The target is NADH dehydrogenase [ubiquinone] 1 alpha subcomplex assembly factor 3 from Rhodospirillales, a protein whose family is associated with the assembly of respiratory complex I. The sequence used here may be one domain of it.

Target sequence: MSLDISPEIPVGRQIIQRYGECRFVISELLYKCPVVVFSNKTNIWDVTLLPNDESILGLIPIILDEGHVDLLLLGCGEVISPLTENIRSEFKKKNIIVENMDTGAACRTFNVLIAEDRRVAAALIPVN

The binder is a nanobody, a single antibody domain that reaches its target mainly through three loops, CDR1, CDR2 and CDR3. Residues of both chains are numbered sequentially along the sequences shown, not by an antibody numbering scheme.

Starting binder sequence: QVQLQESGGGLVQAGGSLRLSCKASGIILNFIFMTWYRQAPGKERELVALIFSSGNKLTVDSVKGRFTISRDNVQNTVYLEMNNLKPEDTAVYYCNAFDDDANVFYWGQGTQVTVSS

The predicted pose of the binder on its target:
Amino acid sequence: MSLDISPEIPVGRQIIQRYGECRFVISELLYKCPVVVFSNKTNIWDVTLLPNDESILGLIPIILDEGHVDLLLLGCGEVISPLTENIRSEFKKKNIIVENMDTGAACRTFNVLIAEDRRVAAALIPVN
Amino acid sequence: QVQLQESGGGLVQAGGSLRLSCKASGIILNFIFMTWYRQAPGKERELVALIFSSGNKLTVDSVKGRFTISRDNVQNTVYLEMNNLKPEDTAVYYCNAFDDDANVFYWGQGTQVTVSS
């Protein structure tokens, strides 16, 4: 199922326009793989559709390289996957709060927060 | 249909404190996050603080250290504790809830906060 979620967003910000059918449309570009979405760009996230703890922790250097992020939205697929205490602690050491949720919720939450100029990133696993 | 009711606003002198409450007619654990916004005369509505159902919270830099958002899941109420209030904090404060399953935002009617110098 593909959902169109194109709210009004300030000029120059990434907008997650569609998700579903194992793909995303983000600021007019098509992605058929996991992604990390920042306010100004979208990167490929080189992980499987079922990322392990090591792959999630691998987001830390990617996020730090892009600058100031307070909140990471982790869209874990169709259902919420729990995060371990260790993962949350490693992000907290870098002053990054992690909120895990299903991918659709993460997409919609990202667009809301980016419209409010929050320092947010979204790491997203594609869903059907 | 969820309704939100703000209370606790009023007139306070600079340096004073207020506690705003947002009582929900439904279960607040059902929302991914709840938010306090404010709108000063002639200005756009701006986000002030946000709290996730997990308890994680964010505040904007302009009120960081002065305002604290919190929640009571038993009473289905979200609070905004405002300390060291300044005249620039004068605004109507609105409570907002995001229901992701329904893809709907619920808004309260607002409570006036006026900070005199």
């Amino acid at each position: 199922m593909s959902l169109d979620i194109s709210p009004e967003i300030p000029v120059g910000r990434q907008i997650i326009q569609r998700y579903g059918e194992c793909r995303f449309v983000i600021s007019e570009l098509l992605y058929k793989c996991p992604v990390v979405v920042f306010s100004n760009k979208t990167n490929i996230w080189d992980v499987t559709l079922l990322p392990n703890d090591e792959s999630i922790l691998g987001l830390i250097p990617i996020i730090l390289d892009e600058g100031h992020v307070d909140l990471l939205l982790l869209g874990c697929g169709e259902v919420i996957s729990p995060l371990t205490e260790n993962i949350r602690s490693e992000f907290k050491k870098k002053n990054i709060i992690v909120e895990n949720m299903d991918t659709g919720a993460a997409c919609r939450t990202f667009n809301v927060l980016i419209a409010e100029d929050r320092r947010v990133a979204a790491a997203l696993i594609p869903v059907n | 249909q969820v309704q939100l009711q703000e209370s606790g606003g009023g007139l306070v002198q600079a340096g004073g404190s207020l506690r705003l409450s947002c009582k929900a007619s439904g279960i607040i654990l059902n929302f991914i996050f709840m938010t306090w916004y404010r709108q000063a005369p002639g200005k756009e509505r701006e986000l002030v603080a946000l709290i996730f159902s997990s308890g994680n919270k964010l505040t904007v830099d302009s009120v960081k250290g002065r305002f604290t958002i919190s929640r009571d899941n038993v009473q289905n109420t979200v609070y905004l504790e405002m300390n060291n209030l300044k005249p620039e904090d004068t605004a109507v404060y609105y409570c907002n809830a995001f229901d992701d399953d329904a893809n709907v935002f619920y808004w309260g009617q607002g409570t006036q906060v006026t900070v005199s110098s």

The site on the target combines a helical face, with A105, R108, T109, V112, L113 and E116, and neighboring strands that carry L71, L73, I97, V98, E99 and M101. Loop residues such as D70, D117 and R119 lie at its edges. It is therefore a largely nonpolar surface interrupted by charges. In the starting pose, binder residues I32 and F33 (CDR1) and F105 (CDR3) lay against the helix. F52, S54, N56 and L58 (CDR2) met the strands. Binder D100 formed a salt bridge with target R108, binder D61 formed one with target R119, and binder Y37 hydrogen-bonded to target E116.

All structures and binding effects described here are computed predictions, not laboratory results. Each trial was compared with the parent sequence, meaning the best design up to that point.

**Trial 1: I32->Q and F105->N**

Two changes were made together. I32, in CDR1, touched target A105, and F105, in CDR3, touched target V112. The pair was predicted to be deleterious, and the parent sequence was retained. In the new model Q32 lay against target M101, while N105 had no lasting contact with the target. The Y37 hydrogen bond to E116 and the D61 salt bridge with R119 were also gone. Both changes put a polar side chain where a nonpolar one had met a nonpolar residue, which may explain the loss, but the trial cannot divide it between them.

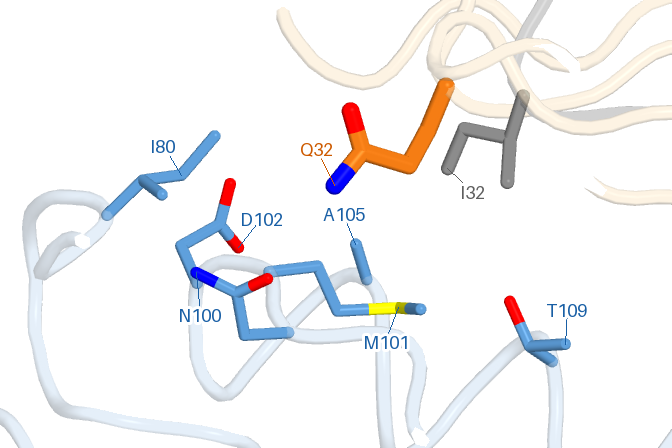
Close-up of I32->Q, with the old side chain in gray, the new one in orange and target residues, including M101, A105 and T109, in blue. The close-ups each come from a single predicted structure, whose polar contacts are dashed; a bond that most other predictions lack is treated as absent in the text.

**Trial 2: I32->S**

I32 was changed again, this time alone, from a branched nonpolar side chain in contact with target A105 to a small polar one. The change was expected to reduce affinity by a large margin, so I32 stayed in the parent sequence. The model gave no reliable placement for the variant, and its contacts cannot be read. Serine offers much less nonpolar surface than isoleucine, which is a likely reason for the result.

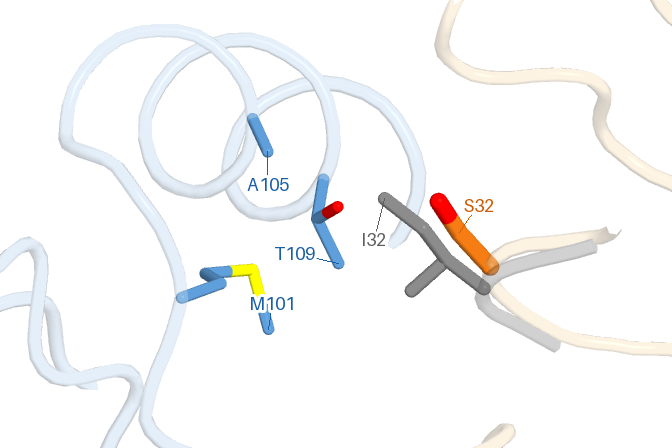
Close-up of I32->S, laid onto the parent pose, near target M101, A105 and T109.

**Trial 3: F52->R**

F52, in CDR2, rested against target L71 and E99. Here the aromatic ring was replaced by a long, positively charged side chain. Although a positive charge might have been drawn to E99, the change was predicted to be strongly deleterious and was not carried forward. No trustworthy pose was obtained, so whether R52 could reach E99 is unknown. A plausible reason is the cost of placing a charge beside nonpolar residues such as L71.

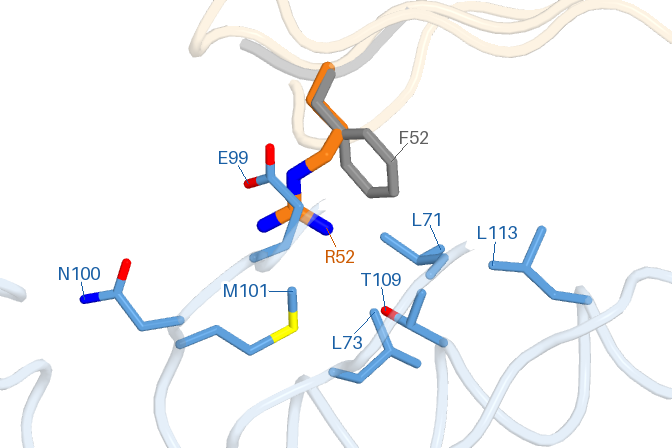
Close-up of F52->R, laid onto the parent pose, with target L71, L73, E99 and M101 among the residues drawn.

**Trial 4: I32->P**

The next change at I32, still in contact with target A105, introduced proline, which is nonpolar but has a rigid ring. It was expected to reduce affinity, and the parent sequence did not change. P32 had only a marginal contact with target T109. Binder W107 gained a contact with target L3, while the D61 salt bridge with R119 was lost. Proline restricts the backbone, so the CDR1 loop may have been unable to keep its earlier shape.

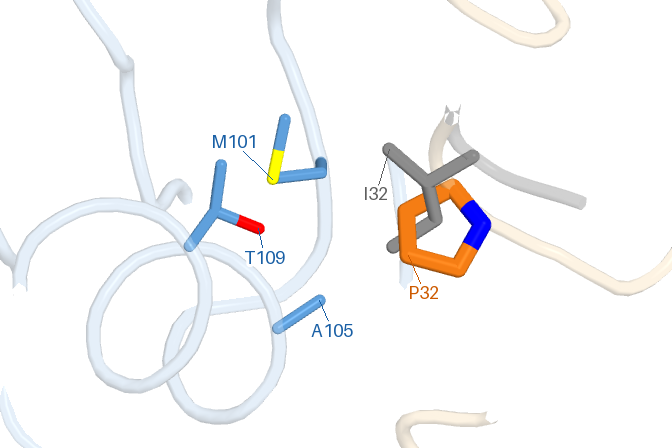
Close-up of I32->P near target M101, A105 and T109.

**Trial 5: S54->N and N56->Y**

These two CDR2 changes fell on neighboring polar contacts. S54 hydrogen-bonded to target E99; N56 did the same and also touched target I97. Together the changes were predicted to be strongly deleterious, and neither entered the parent sequence. The variant had no dependable pose, leaving the fate of both hydrogen bonds unknown. The added bulk, especially that of tyrosine, may have disturbed a closely fitted region, but the two effects cannot be separated.

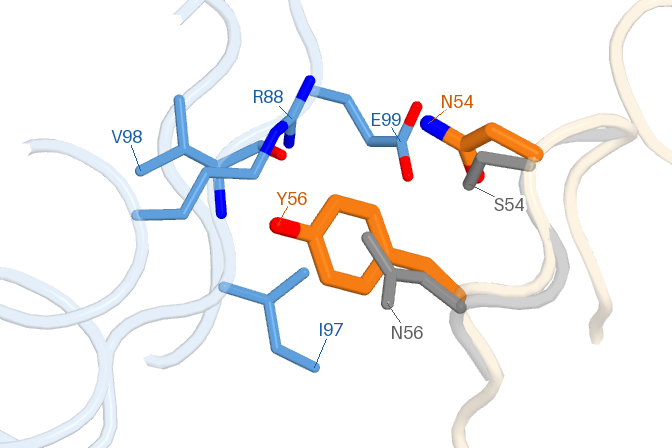
Close-up of S54->N and N56->Y, laid onto the parent pose, near target R88, I97, V98 and E99.

**Trial 6: S54->Y**

S54 was then changed alone, replacing the small side chain that hydrogen-bonded to target E99 with a large aromatic one. This change was predicted to be deleterious, and S54 was kept. Y54 made no stable contact with the target, so the link to E99 disappeared. Tyrosine also has a hydroxyl group, which suggests that its size, rather than a lack of polarity, was the problem.

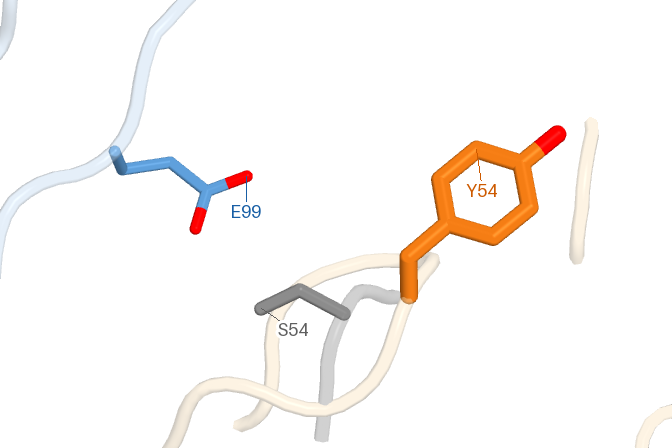
Close-up of S54->Y near target E99.

**Trial 7: F33->H**

F33, in CDR1, lay against target T109 and V112 on the helix. Histidine kept a ring but made it smaller and more polar. The change was expected to reduce affinity greatly, and the parent sequence stood. Its modelled position was too uncertain for contacts to be assigned. The likely cost was a polar ring in a place that had held a purely nonpolar one.

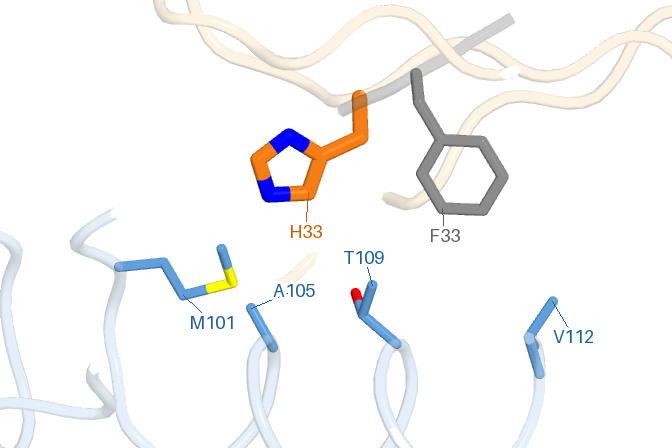
Close-up of F33->H near target M101, A105, T109 and V112.

**Trial 8: F52->Y**

This change to F52, the CDR2 residue touching target L71 and E99, was small: tyrosine keeps the aromatic ring and adds a hydroxyl group. Even so, it was predicted to be strongly deleterious, and phenylalanine remained. No confident arrangement emerged from the model. The extra polar group may have been hard to accommodate beside the nonpolar strand residues.

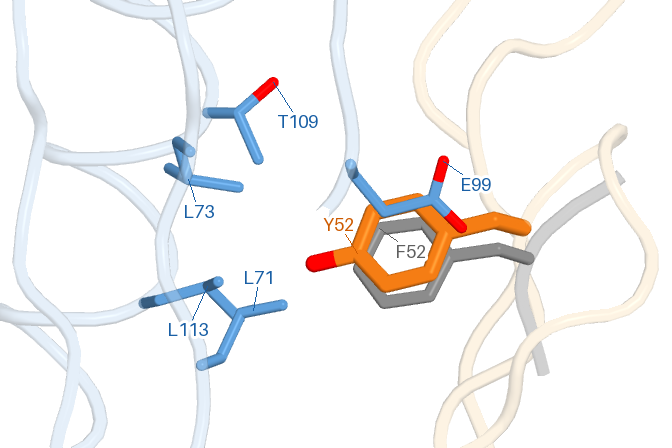
Close-up of F52->Y near target L71, L73, E99, T109 and L113.

**Trial 9: F52->L**

At the same position, leucine kept the nonpolar character but removed the ring that had touched target L71 and E99. A large reduction in affinity was expected, and the change was set aside. The pose was again unreliable, so no new contacts can be described. Leucine is smaller than phenylalanine and has no flat aromatic face, either of which could account for the loss.

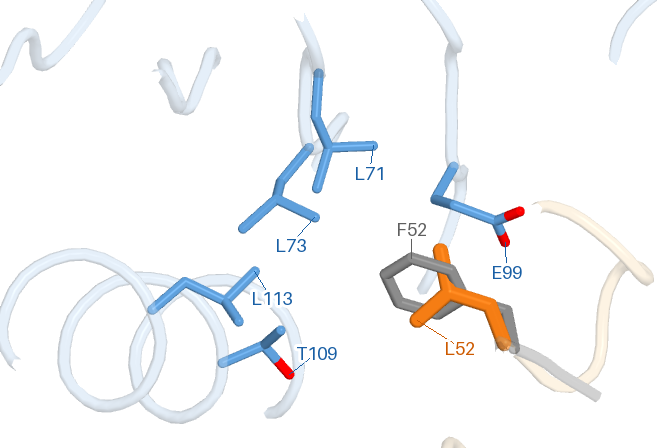
Close-up of F52->L, laid onto the parent pose, near target L71, L73, E99, T109 and L113.

**Trial 10: F52->I and L58->V**

Both CDR2 residues changed here touched target L71, and F52 also touched E99. Each was replaced by a smaller nonpolar side chain. The combination was predicted to be strongly deleterious, leaving the parent sequence as it was. Neither new residue could be placed with confidence. Reduced nonpolar bulk around L71 is a reasonable explanation, though the share owed to each change is unknown.

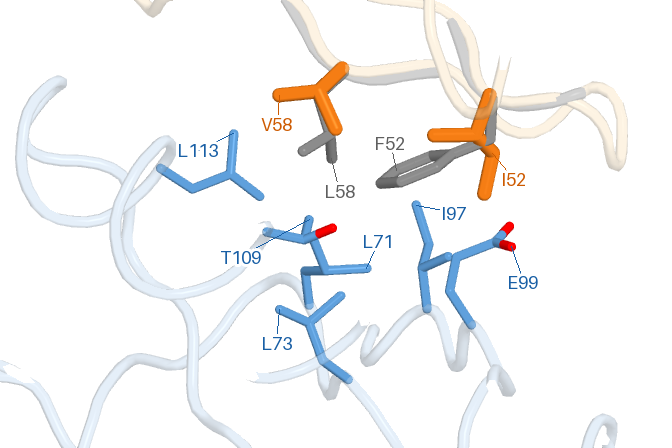
Close-up of F52->I and L58->V, laid onto the parent pose, with target L71, L73, I97 and E99 among the residues drawn.

**Trial 11: L29->S**

L29 lies in CDR1 but made no lasting contact with the target. The change replaced its nonpolar side chain with a small polar one. It was predicted to be beneficial, and S29 became part of the parent sequence. S29 did not touch the target either, so the contacts do not explain the gain. An indirect effect on the CDR1 loop is possible but was not shown.

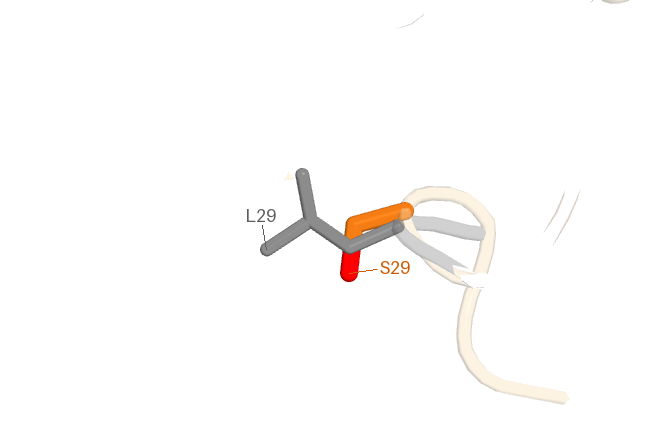
Close-up of L29->S, with no target residue close enough to be drawn.

**Trial 12: F33->V**

With S29 in place, F33 was changed to valine, a much smaller nonpolar residue. F33 still contacted target T109 and V112. The change was expected to reduce affinity severely, so F33 was retained. The model did not settle on a credible pose. Since valine is nonpolar, the likely shortcoming was its short reach toward the helix.

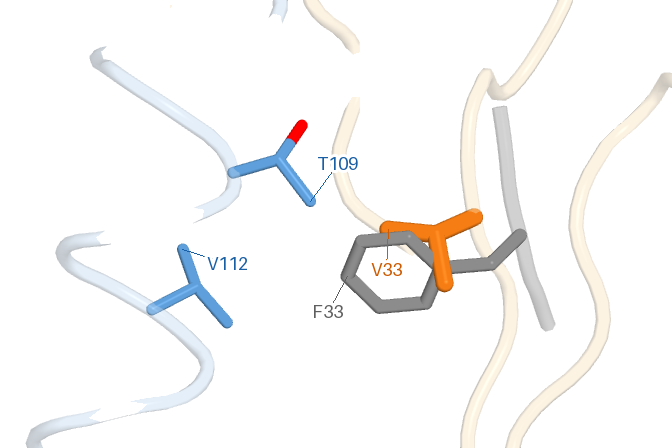
Close-up of F33->V near target T109 and V112.

**Trial 13: D101->K**

D101, in CDR3, had no steady contact with the target. This change reversed its charge from negative to positive. It was predicted to be beneficial, and K101 joined S29 in the parent sequence. K101 itself made no steady contact, but the backbone of neighboring binder residue D100 gained a hydrogen bond to target R108. The charge reversal may have acted indirectly, through the loop or the wider electrostatic surroundings.

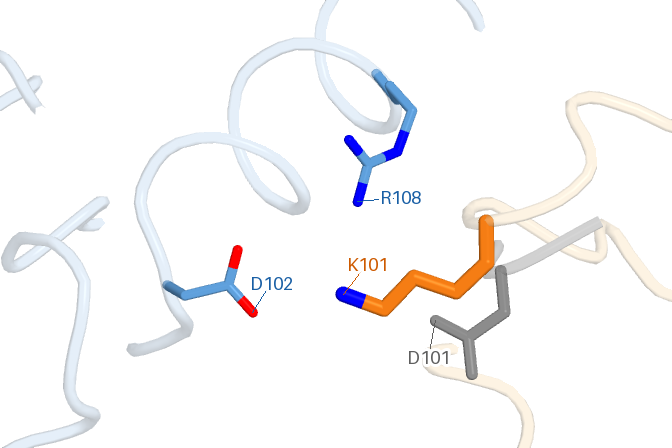
Close-up of D101->K near target D102 and R108.

**Trial 14: K101->E**

The new lysine, which had no steady target contact, was changed to glutamate, restoring a negative charge on a slightly longer side chain than the original aspartate. The change was predicted to be deleterious, and K101 stayed. E101 also lacked a steady contact, and no other contact change was seen to explain the result. Together with trial 13, it suggests that a positive charge suits this position better than a negative one.

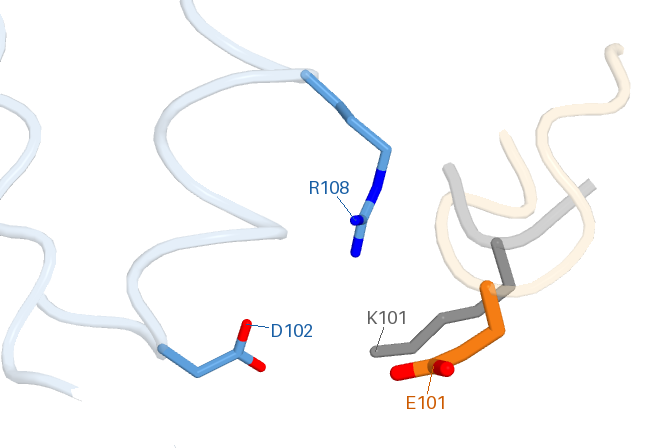
Close-up of K101->E near target D102 and R108.

**Trial 15: I32->Y and F52->I**

In the current parent sequence, I32 touched target M101 and A105, while F52 touched L71 and E99. One change enlarged the CDR1 side chain and the other reduced the CDR2 one. The pair was expected to reduce affinity by a wide margin, and neither was adopted. No reliable pose was available. The mismatch in size at both positions may have contributed, but the trial does not isolate either.

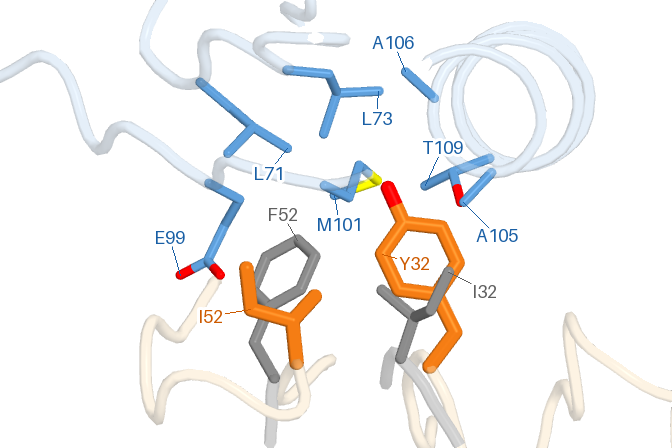
Close-up of I32->Y and F52->I, laid onto the parent pose, with target L71, E99, M101 and A105 among the residues drawn.

**Trial 16: F33->L and F105->Q**

F33 touched target T109 in the current parent sequence, and F105 touched V112. The changes put a flexible nonpolar side chain at the first position and a polar one at the second. Together they were predicted to be beneficial, and both were carried forward. L33 now met target L113, while Q105 kept its contact with V112. L50 also reached L113, F52 gained M101, and L47 moved from E116 to D117. The contact between N56 and I97 and the D61 salt bridge with R119 were lost. Better nonpolar contact around L113 is a likely contributor, but the two changes were not tested apart.

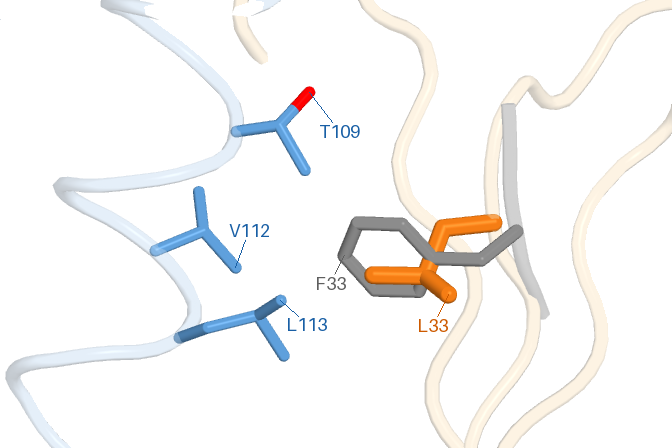
Close-up of F33->L near target T109, V112 and L113.

**Overall result**

The design from trial 16 was the best overall, with a much higher predicted affinity than the starting design and a confidently modelled interface. It carries L29->S, F33->L, D101->K and F105->Q.

Final binder sequence: QVQLQESGGGLVQAGGSLRLSCKASGIISNFILMTWYRQAPGKERELVALIFSSGNKLTVDSVKGRFTISRDNVQNTVYLEMNNLKPEDTAVYYCNAFDDKANVQYWGQGTQVTVSS

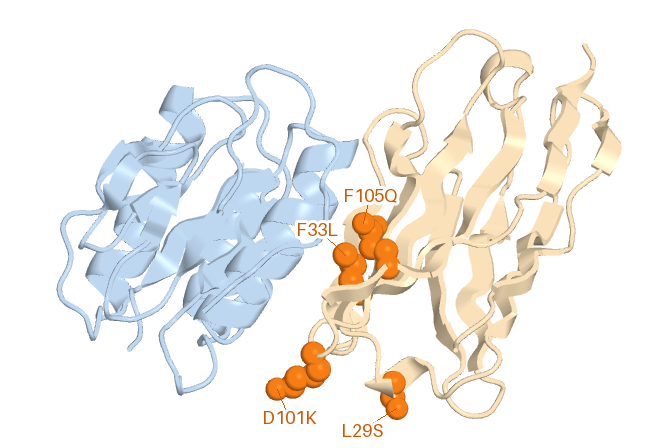
The whole final complex, with the target in pale blue, the binder in pale orange and the side chains that differ from the start shown as orange spheres.

**What this target favors in a binder**

The predictions favor a large, purely nonpolar aromatic side chain at position 52, where F52 lies against target L71, L73, E99 and M101. Arginine, tyrosine and leucine each did badly there alone, and isoleucine did badly in two combinations. L58 adds nonpolar contact with L71 and I97; its replacement by valine was tested only alongside a change at F52.

At position 32, isoleucine is favored beside target M101. Serine and proline each fell short alone, while glutamine and tyrosine did so only in pairs. Position 33 appears to need a nonpolar side chain with enough reach: histidine and valine were poor, and leucine did well, though only together with F105->Q.

Position 54 should stay small and polar so that it can hydrogen-bond to target E99. N56 supports it with hydrogen bonds to E99 and the V98 backbone, but N56 was never tested alone. Near target R108, D100 provides a salt bridge and was left unchanged throughout. At position 101, lysine is favored over either acidic residue, for reasons the contacts do not show.

Position 105 can be polar if it still reaches V112, as glutamine did and asparagine did not, although both were tested in pairs. The D61 salt bridge with R119 seems dispensable, since the best design lacks it. Overall, the predictions advise against charge or added polarity at position 52, bulk at position 54 and short side chains at position 33.